# A helical minibinder against a PilT domain protein

An isoleucine stood out on one helix of the target, a PilT domain protein from the Patescibacteria group. It lay beside two phenylalanines in a nonpolar patch, and both helices of the starting 63-residue minibinder rested against it.

Target sequence: MNFLPRISLRRKMKKVIPDTNVFLRFILNDLPRQADKAEQLFIKAKRGKTELYVPQIVIFEIQFVLDKYYGFSRLEIVGKLKTIISSTYLVVQDRAAFIKALDHYETGKIGFVDAFLIKLAEEEDAQMYSFDKGLSREYVNSV

Starting binder sequence: MTRRERRAEARELLRFADRSSPLVEDLIDDYSGGDPALAARLKREWRSVYRKIRRRLEAQIRQ

Structure prediction before any mutation:
């Protein structure tokens, strides 16, 4: 019977959801001791020793803080968020929609949350047109 | 990922979001430097963003 390949299956890694400050310290490197700690955690993820999950909420918290607390420009925010969203060693919730949302946010005039919701709806099974008539105009024009 | 697994993950993420949102409000208080009007405005803006995200997570639980 074929059994050992299944036991070697998925060694269950520890799943960690770092809070927003961990990502901010890494992105900004404004508190060197904390930035070093964040980097060590990300090195473990790059080596496959831990899974780091990045929920939607964390990405929106980062964007909000970069925008309102630090006052970065839209272009600067896009660049900083890309360092998280594009990192393949992180498990980013809805990564594909966020990548498209960054492009839309960079070139458009809508807020980042709305850019994301439009792109997420484009990926969903039931199509945005049937779920949210309030966003259908933006959905039709965003490709 | 199965539908059941997606719902369980969404519930876990919802709990995480509810614990995480107050940390953003603490940062707002620090940034506002004792300016209550600024703090209140930024918190309202954040809560508006948070409500949109939370509704999305709730919808995933019902999927």
């Amino acid at each position: 019977m074929n059994f050992l390949p299944r036991i070697s299956l998925r060694r269950k890694m520890k799943k960690v959801i770092p809070d927003t400050n961990v990502f901010l310290r890494f992105i900004l490197n404004d508190l060197p001791r904390q930035a070093d700690k964040a980097e060590q955690l990300f090195i473990k993820a790059k080596r496959g020793k831990t899974e780091l999950y990045v929920p939607q909420i964390v990405i929106f918290e980062i964007q909000f803080v970069l925008d309102k607390y630090y006052g970065f420009s839209r272009l600067e925010i896009v660049g900083k968020l890309k360092t998280i969203i594009s990192s393949t060693y992180l498990v980013v919730q809805d990564r594909a929609a966020f990548i498209k949302a960054l492009d839309h946010y960079e070139t458009g005039k809508i807020g980042f949350v709305d850019a994301f919701l439009i792109k997420l709806a484009e990926e969903e099974d039931a199509q945005m047109y049937s779920f949210d008539k309030g966003l259908s105009r933006e959905y039709v024009n965003s490709v | 990922m199965t539908r059941r697994e997606r719902r369980a993950e969404a519930r876990e993420l919802l709990r995480f979001a509810d614990r995480s949102s107050p940390l953003v409000e603490d940062l707002i208080d620090d940034y506002s430097g004792g300016d209550p009007a600024l703090a209140a405005r930024l918190k309202r803006e954040w809560r508006s963003v948070y409500r949109k995200i939370r509704r999305r997570l709730e919808a995933q639980i019902r999927q």

All structures and outcomes were computed rather than measured, each effect coming from a comparison of predicted interfaces. Every mutation was in the binder, and each step was made on the running best and compared with it.

## The second helix and the nonpolar patch

In step 1, methionine in place of Ile53 appeared detrimental to predicted binding. Isoleucine had rested against target Ile57 and Phe60, whereas methionine reached only Phe60. A compact, branched side chain probably fitted better than a long, flexible one. The starting design remained the running best.

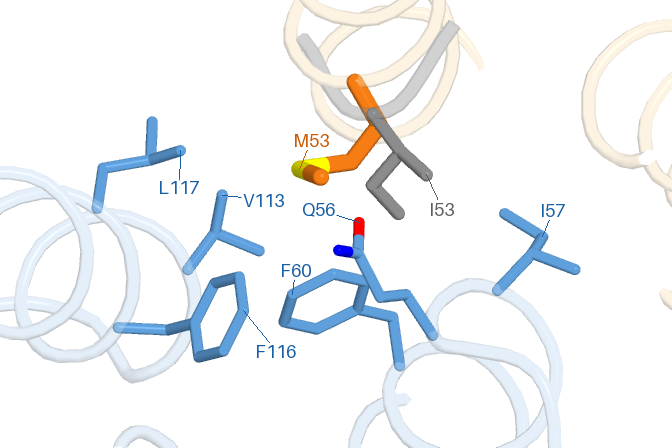
Methionine in place of Ile53 near target Ile57 and Phe60, with the old side chain gray, the new one orange and target residues blue. Each close-up shows one of several predicted models, with close polar atoms joined by dashes; a bond that most other predictions lack is treated as absent in the text.

Step 2 combined valine in place of Leu27, glutamine in place of Trp46 and histidine in place of Lys52, which seemed to hurt predicted binding badly and were discarded. Trp46 had spanned target Ile57, Phe60, Glu61 and Phe64, Lys52 had paired with target Asp114, and Leu27 had only grazed the surface. The variant could not be placed reliably, so the loss of the large ring was only a plausible cause.

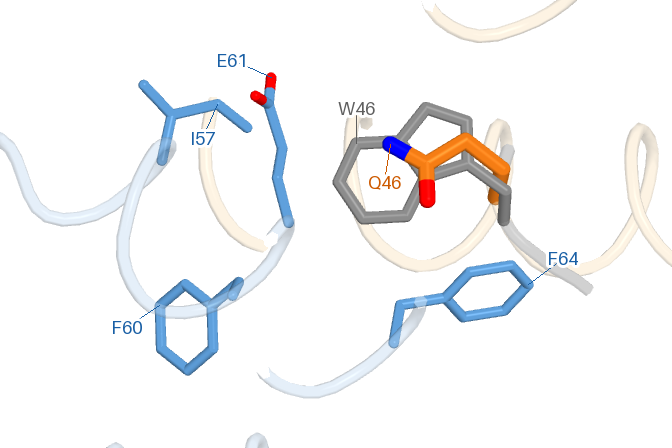
Glutamine in place of Trp46, laid onto the earlier design's pose, with target Ile57, Phe60, Glu61 and Phe64.

After step 3, isoleucine in place of Val49 and glycine in place of Arg51, predicted binding improved, and both were carried forward. Valine had met only target Val113, while isoleucine, one carbon larger, also reached target Phe60 and Phe64. Position 51 had no lasting contact in either form, making fuller nonpolar packing the likelier explanation, though neither mutation was tested alone.

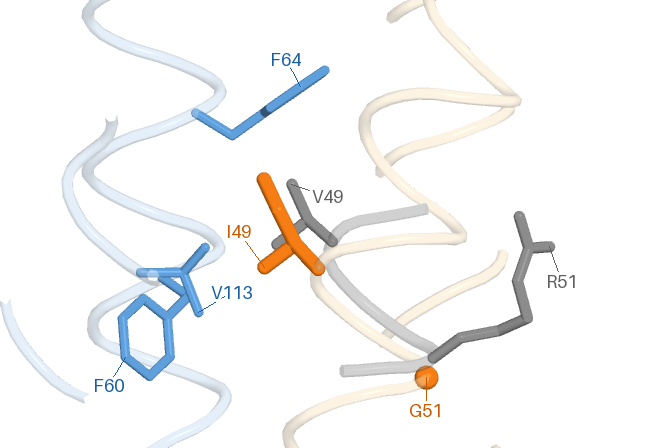
Isoleucine in place of Val49 and glycine in place of Arg51, with target Phe60, Phe64 and Val113.

In step 4, arginine in place of both Glu45 and Leu57 greatly hindered modelled binding, and neither was kept. Glu45 had formed a salt bridge with target Lys68, while Leu57 had no regular partner on the target. No dependable arrangement of the complex emerged, so contacts could not show which mutation mattered.

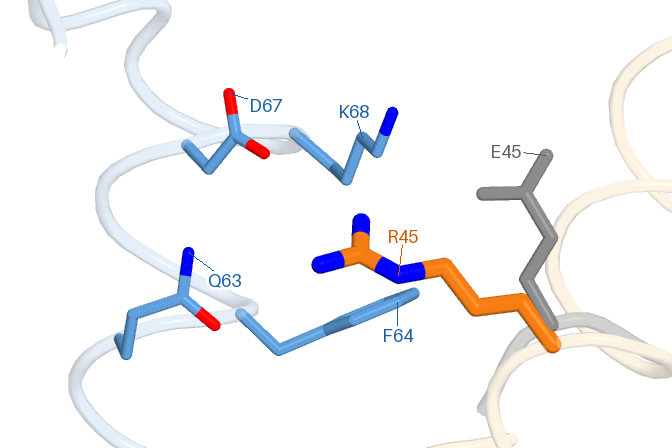
Arginine in place of Glu45, laid onto the earlier design's pose, near target Phe64, Asp67 and Lys68.

## Around target Tyr69

In step 5, phenylalanine in place of Tyr31 appeared beneficial to predicted binding and entered the running best. Both rings lay against target Tyr69. Elsewhere, binder Ile53 gained target Phe116, and binder Arg41 approached the similarly charged target Lys68. These mixed changes did not clearly explain why removing a hydroxyl helped.

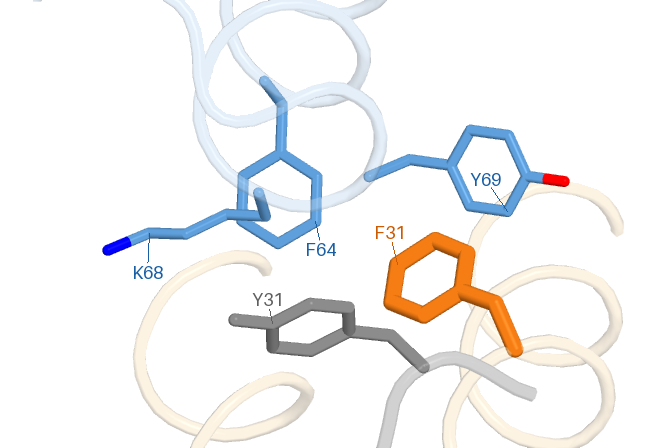
Phenylalanine in place of Tyr31, with target Phe64, Lys68 and Tyr69.

Step 6, lysine in place of Phe31 with valine in place of Ile53, seemed to help modelled binding, and both were kept. Lysine still lay along target Tyr69 and added a hydrogen bond to its backbone, as a long chain tipped with an amine can. Valine retained target Ile57 and Phe60 but lost Val113 and Phe116. The binder shifted, trading some packing for new hydrogen bonds from its Glu9 to target Tyr53 and its Asp30 to target Tyr69. Neither mutation could be credited alone.

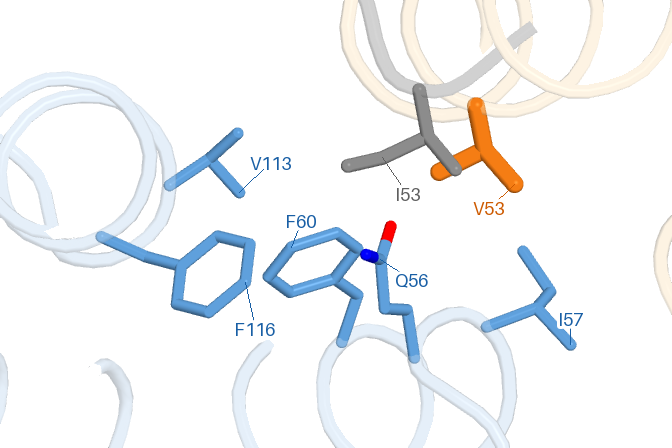
Valine in place of Ile53, near target Ile57, Phe60, Val113 and Phe116.

## The flanks at target Leu117 and Pro55

After step 7, leucine in place of Arg56, predicted binding remained comparable, and arginine stayed. A salt bridge to target Glu124 gave way to nonpolar contact with target Leu117 and Leu120, with some added packing elsewhere. The gains and the loss may have cancelled.

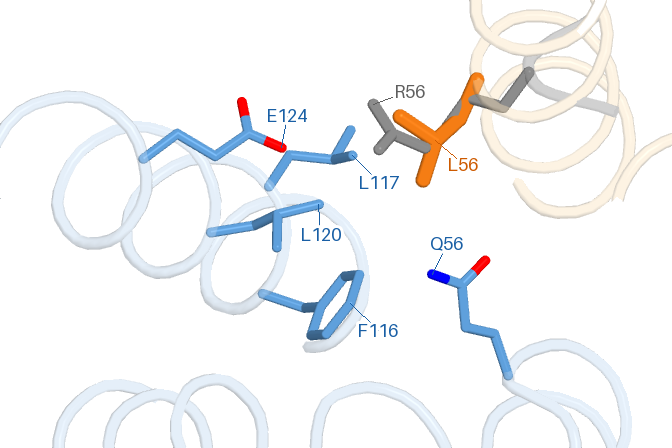
Leucine in place of Arg56, near target Leu117, Leu120 and Glu124.

In step 8, histidine in place of Phe16 with tyrosine in place of Lys31 severely hindered predicted binding and was dropped. Phe16 had covered target Ile17, Ile57 and Val58, of which the smaller, more polar histidine kept only Ile17. Tyrosine made hydrogen bonds to target Arg25 and Tyr69, but binder Asp30 lost its hold on the latter. Uncovering the nonpolar patch probably contributed.

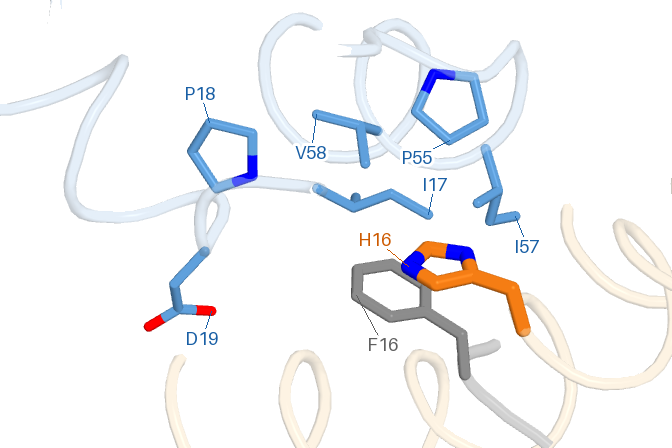
Histidine in place of Phe16, near target Ile17, Pro55, Ile57 and Val58.

Step 9, histidine in place of Lys52 and tyrosine in place of Gln63, appeared inconsequential for computed binding and was not adopted. Histidine stayed against target Leu117 without the salt bridge to target Asp114, and the terminal tyrosine found no stable partner. Binder Lys31 also lost its hydrogen bond to target Tyr69, suggesting that neither polar link was essential.

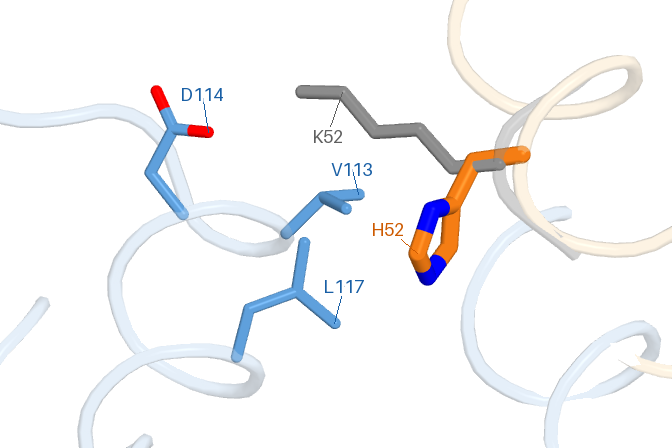
Histidine in place of Lys52, with target Val113, Asp114 and Leu117.

In step 10, phenylalanine in place of Leu13 and alanine in place of Phe16 seemed to hurt predicted binding greatly, leaving the running best unchanged. The ring at 13 kept target Tyr53 and Pro55 and added Gln93, but alanine could not reach target Ile57 or Val58. A ring one helical turn away apparently could not substitute for Phe16.

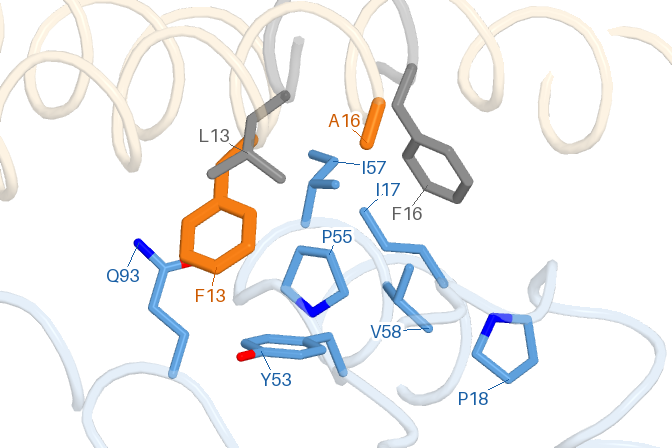
Phenylalanine in place of Leu13 and alanine in place of Phe16, near target Tyr53, Pro55, Ile57 and Val58.

## The central target helix and its borders

After step 11, tyrosine in place of Trp46, modelled binding deteriorated, so tryptophan stayed. Tyrosine kept target Glu61 and Phe64 and formed a hydrogen bond to the glutamate, but lost target Ile57 and Phe60. This single mutation suggested that the breadth of tryptophan's double ring was worth more than the added bond.

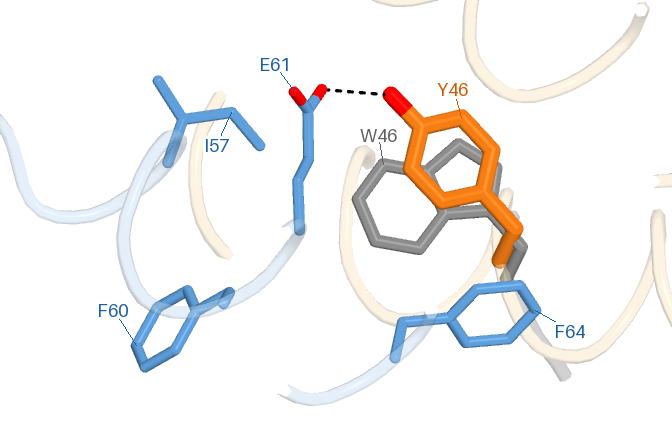
Tyrosine in place of Trp46, with target Ile57, Phe60, Glu61 and Phe64.

In step 12, alanine in place of Leu13, asparagine in place of Arg56 and arginine in place of Ala59 helped predicted binding and gave the new running best. Arg59 took over the salt bridge to target Glu124, while the shorter Asn56 hydrogen-bonded to target Gln56 and touched target Leu117. Ala13 only brushed target Tyr53 and Pro55, where leucine had packed, but binder Glu9 settled against target Tyr53 and Gln93, and binder Glu12 paired with target Lys15. The three contributions could not be separated.

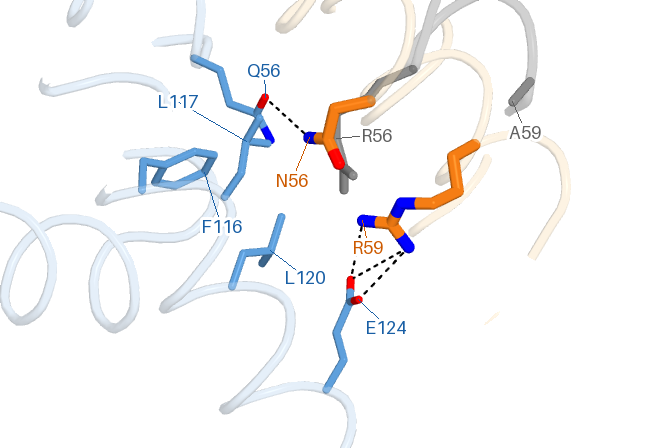
Asparagine in place of Arg56 and arginine in place of Ala59, near target Gln56, Leu117 and Glu124.

Step 13, methionine in place of Phe16 with arginine in place of Ile28, appeared highly detrimental to computed binding and was discarded. Methionine gained target Tyr53 but left Ile57 and Val58, and arginine gave up isoleucine's contact with target Phe64. Binder Glu9 also came away from target Tyr53 and Gln93. Thinner packing at both ends of the patch was a likely cause.

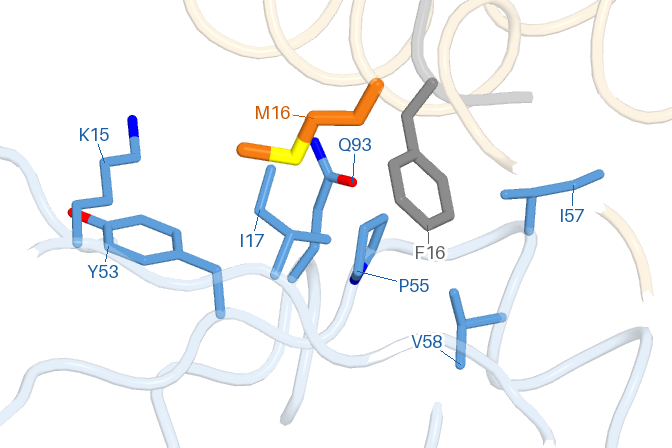
Methionine in place of Phe16, near target Ile17, Tyr53, Pro55, Ile57 and Val58.

## The charged edges at target Lys68 and Glu124

After step 14, histidine in place of Leu23 and arginine in place of Glu45, predicted binding remained comparable, and neither was kept. Histidine lost leucine's contacts with target Thr20 and Asn21. Arginine gave up the salt bridge to target Lys68 but lay against that lysine and target Phe64, perhaps offsetting the charge repulsion. This cast suspicion on Arg57 in step 4, although the surrounding design had since changed.

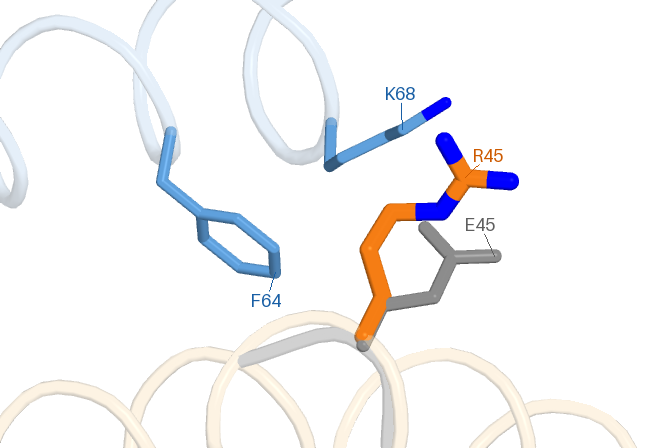
Arginine in place of Glu45, with target Phe64 and Lys68.

In step 15, histidine in place of Asn56 with glutamate in place of Arg59 hindered modelled binding and was dropped. Histidine preserved asparagine's contacts and added target Leu120, but glutamate could not pair with the equally negative target Glu124. Binder Gln60 exchanged hydrogen bonds with target Gln56 and Asp94 for bonding with Glu124. The lost salt bridge or this rearrangement may have been responsible.

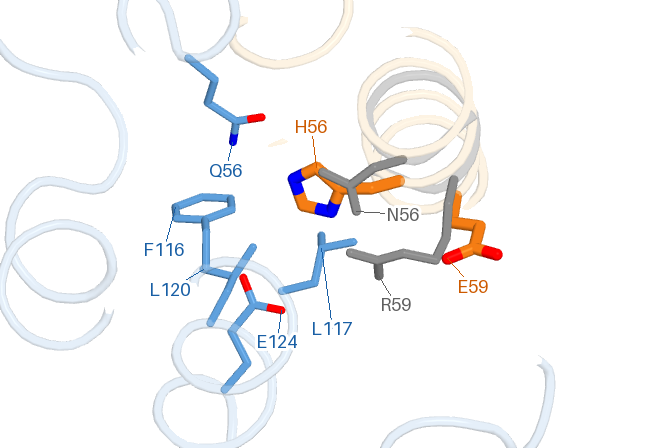
Histidine in place of Asn56 and glutamate in place of Arg59, near target Gln56, Leu117, Leu120 and Glu124.

Step 16 brought glycine in place of Ala13, valine in place of Leu27 and asparagine in place of Glu45, which appeared detrimental to predicted binding and were not kept. Valine retained target Tyr69 but lost Val65, and asparagine touched target Phe64 instead of pairing with Lys68. Binder Glu9 and Glu12 lost their links to target Tyr53 and Lys15, possibly because glycine loosened the helix. No single cause was isolated.

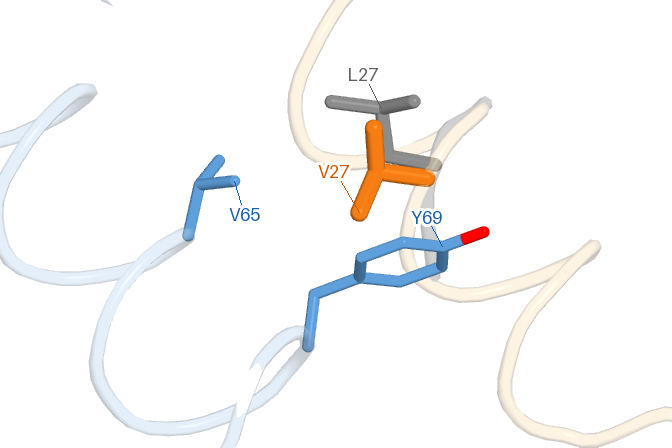
Valine in place of Leu27, with target Val65 and Tyr69.

In step 17, glutamate in place of Gln63 seemed not to matter for computed binding, and glutamine stayed. The new negative charge sat near target Glu124, which glutamine had only skimmed, and some packing along the binder's first helix lapsed. A mobile chain end could probably accommodate the repulsion.

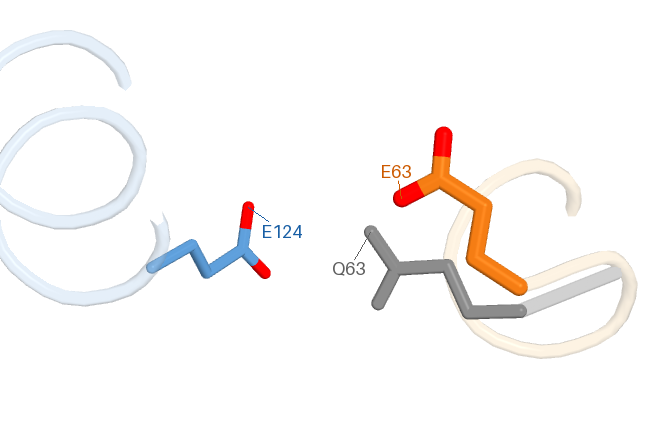
Glutamate in place of Gln63, with target Glu124.

## The target rings Phe60 and Tyr53

After step 18, phenylalanine in place of both Ile49 and Tyr50, predicted binding deteriorated sharply, and the pair was discarded. Phe49 kept target Phe64 and Val113 but lost Phe60, while position 50 still met target Ile57. The distant binder Glu9 lost target Tyr53 and Gln93. A bulky ring at 49 may have tilted the binder, though the missing hydroxyl at 50 could also have mattered.

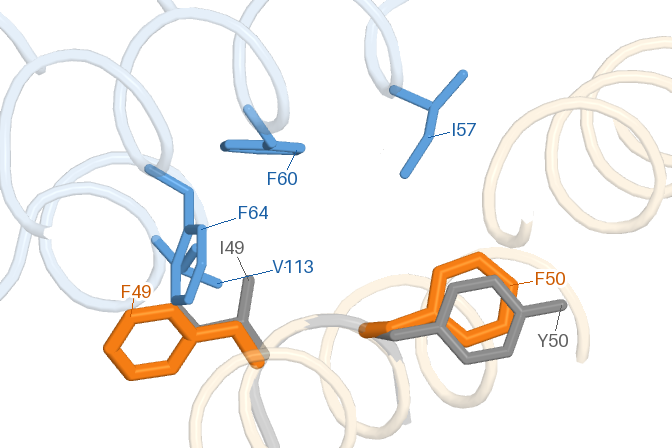
Phenylalanine in place of Ile49 and Tyr50, with target Ile57, Phe60, Phe64 and Val113.

In step 19, tyrosine in place of Glu9 with phenylalanine in place of Leu23 was neutral for modelled binding and was not adopted. Tyrosine lay against target Tyr53, Pro55 and Gln93 and hydrogen-bonded to the target backbone at Val54, Val91 and Gln93, while phenylalanine added target Leu24. Losing the hydrogen bond to target Tyr53 and binder Glu12's salt bridge to target Lys15 may have balanced these gains.

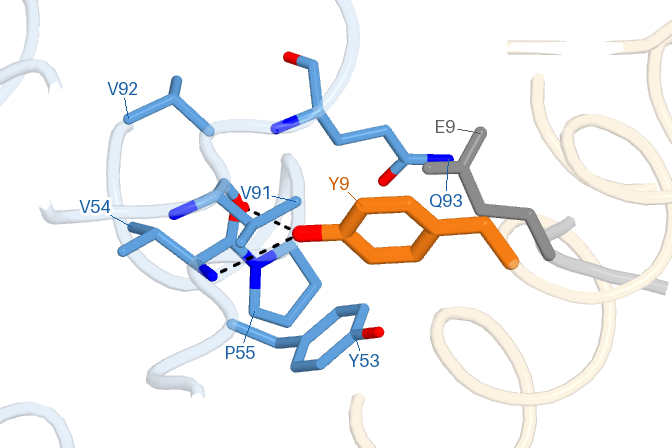
Tyrosine in place of Glu9, near target Tyr53, Val54, Pro55, Val91 and Gln93.

## The whole interface

The overall best was the design from step 12, predicted to bind far better than the start, with a confidently modelled interface. It carried Ala13, Lys31, Ile49, Gly51, Val53, Asn56 and Arg59.

Final binder sequence: MTRRERRAEAREALRFADRSSPLVEDLIDDKSGGDPALAARLKREWRSIYGKVRRNLERQIRQ

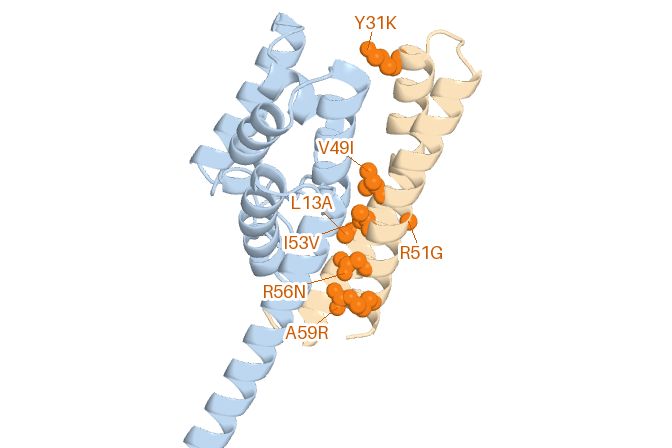
The final complex, with the target pale blue, the binder pale orange and side chains that differ from the start as orange spheres.

The predictions favored a close-fitting nonpolar core on the binder: phenylalanine at 16 over target Ile17, Ile57 and Val58, tryptophan at 46 across target Ile57, Phe60 and Phe64, and compact, branched side chains at 49 and 53 against target Phe60.

Around that core, they favored polar partners, although these arrived in combinations: lysine at 31 for the backbone of target Tyr69, a hydrogen-bonding side chain at 56 for target Gln56, and a positive charge at 59 for target Glu124. Binder positions 9, 23, 45, 52 and 63 each tolerated a substitution in at least one setting.

The predictions disfavored methionine at 53, a smaller ring at 46 and every combination that removed Phe16. Variants containing arginine at 28 or 57, phenylalanine at 49 and 50, or glutamate at 59 also fared worse, with individual blame uncertain. Where Phe16 or Trp46 was given up, new contacts never made up the predicted loss.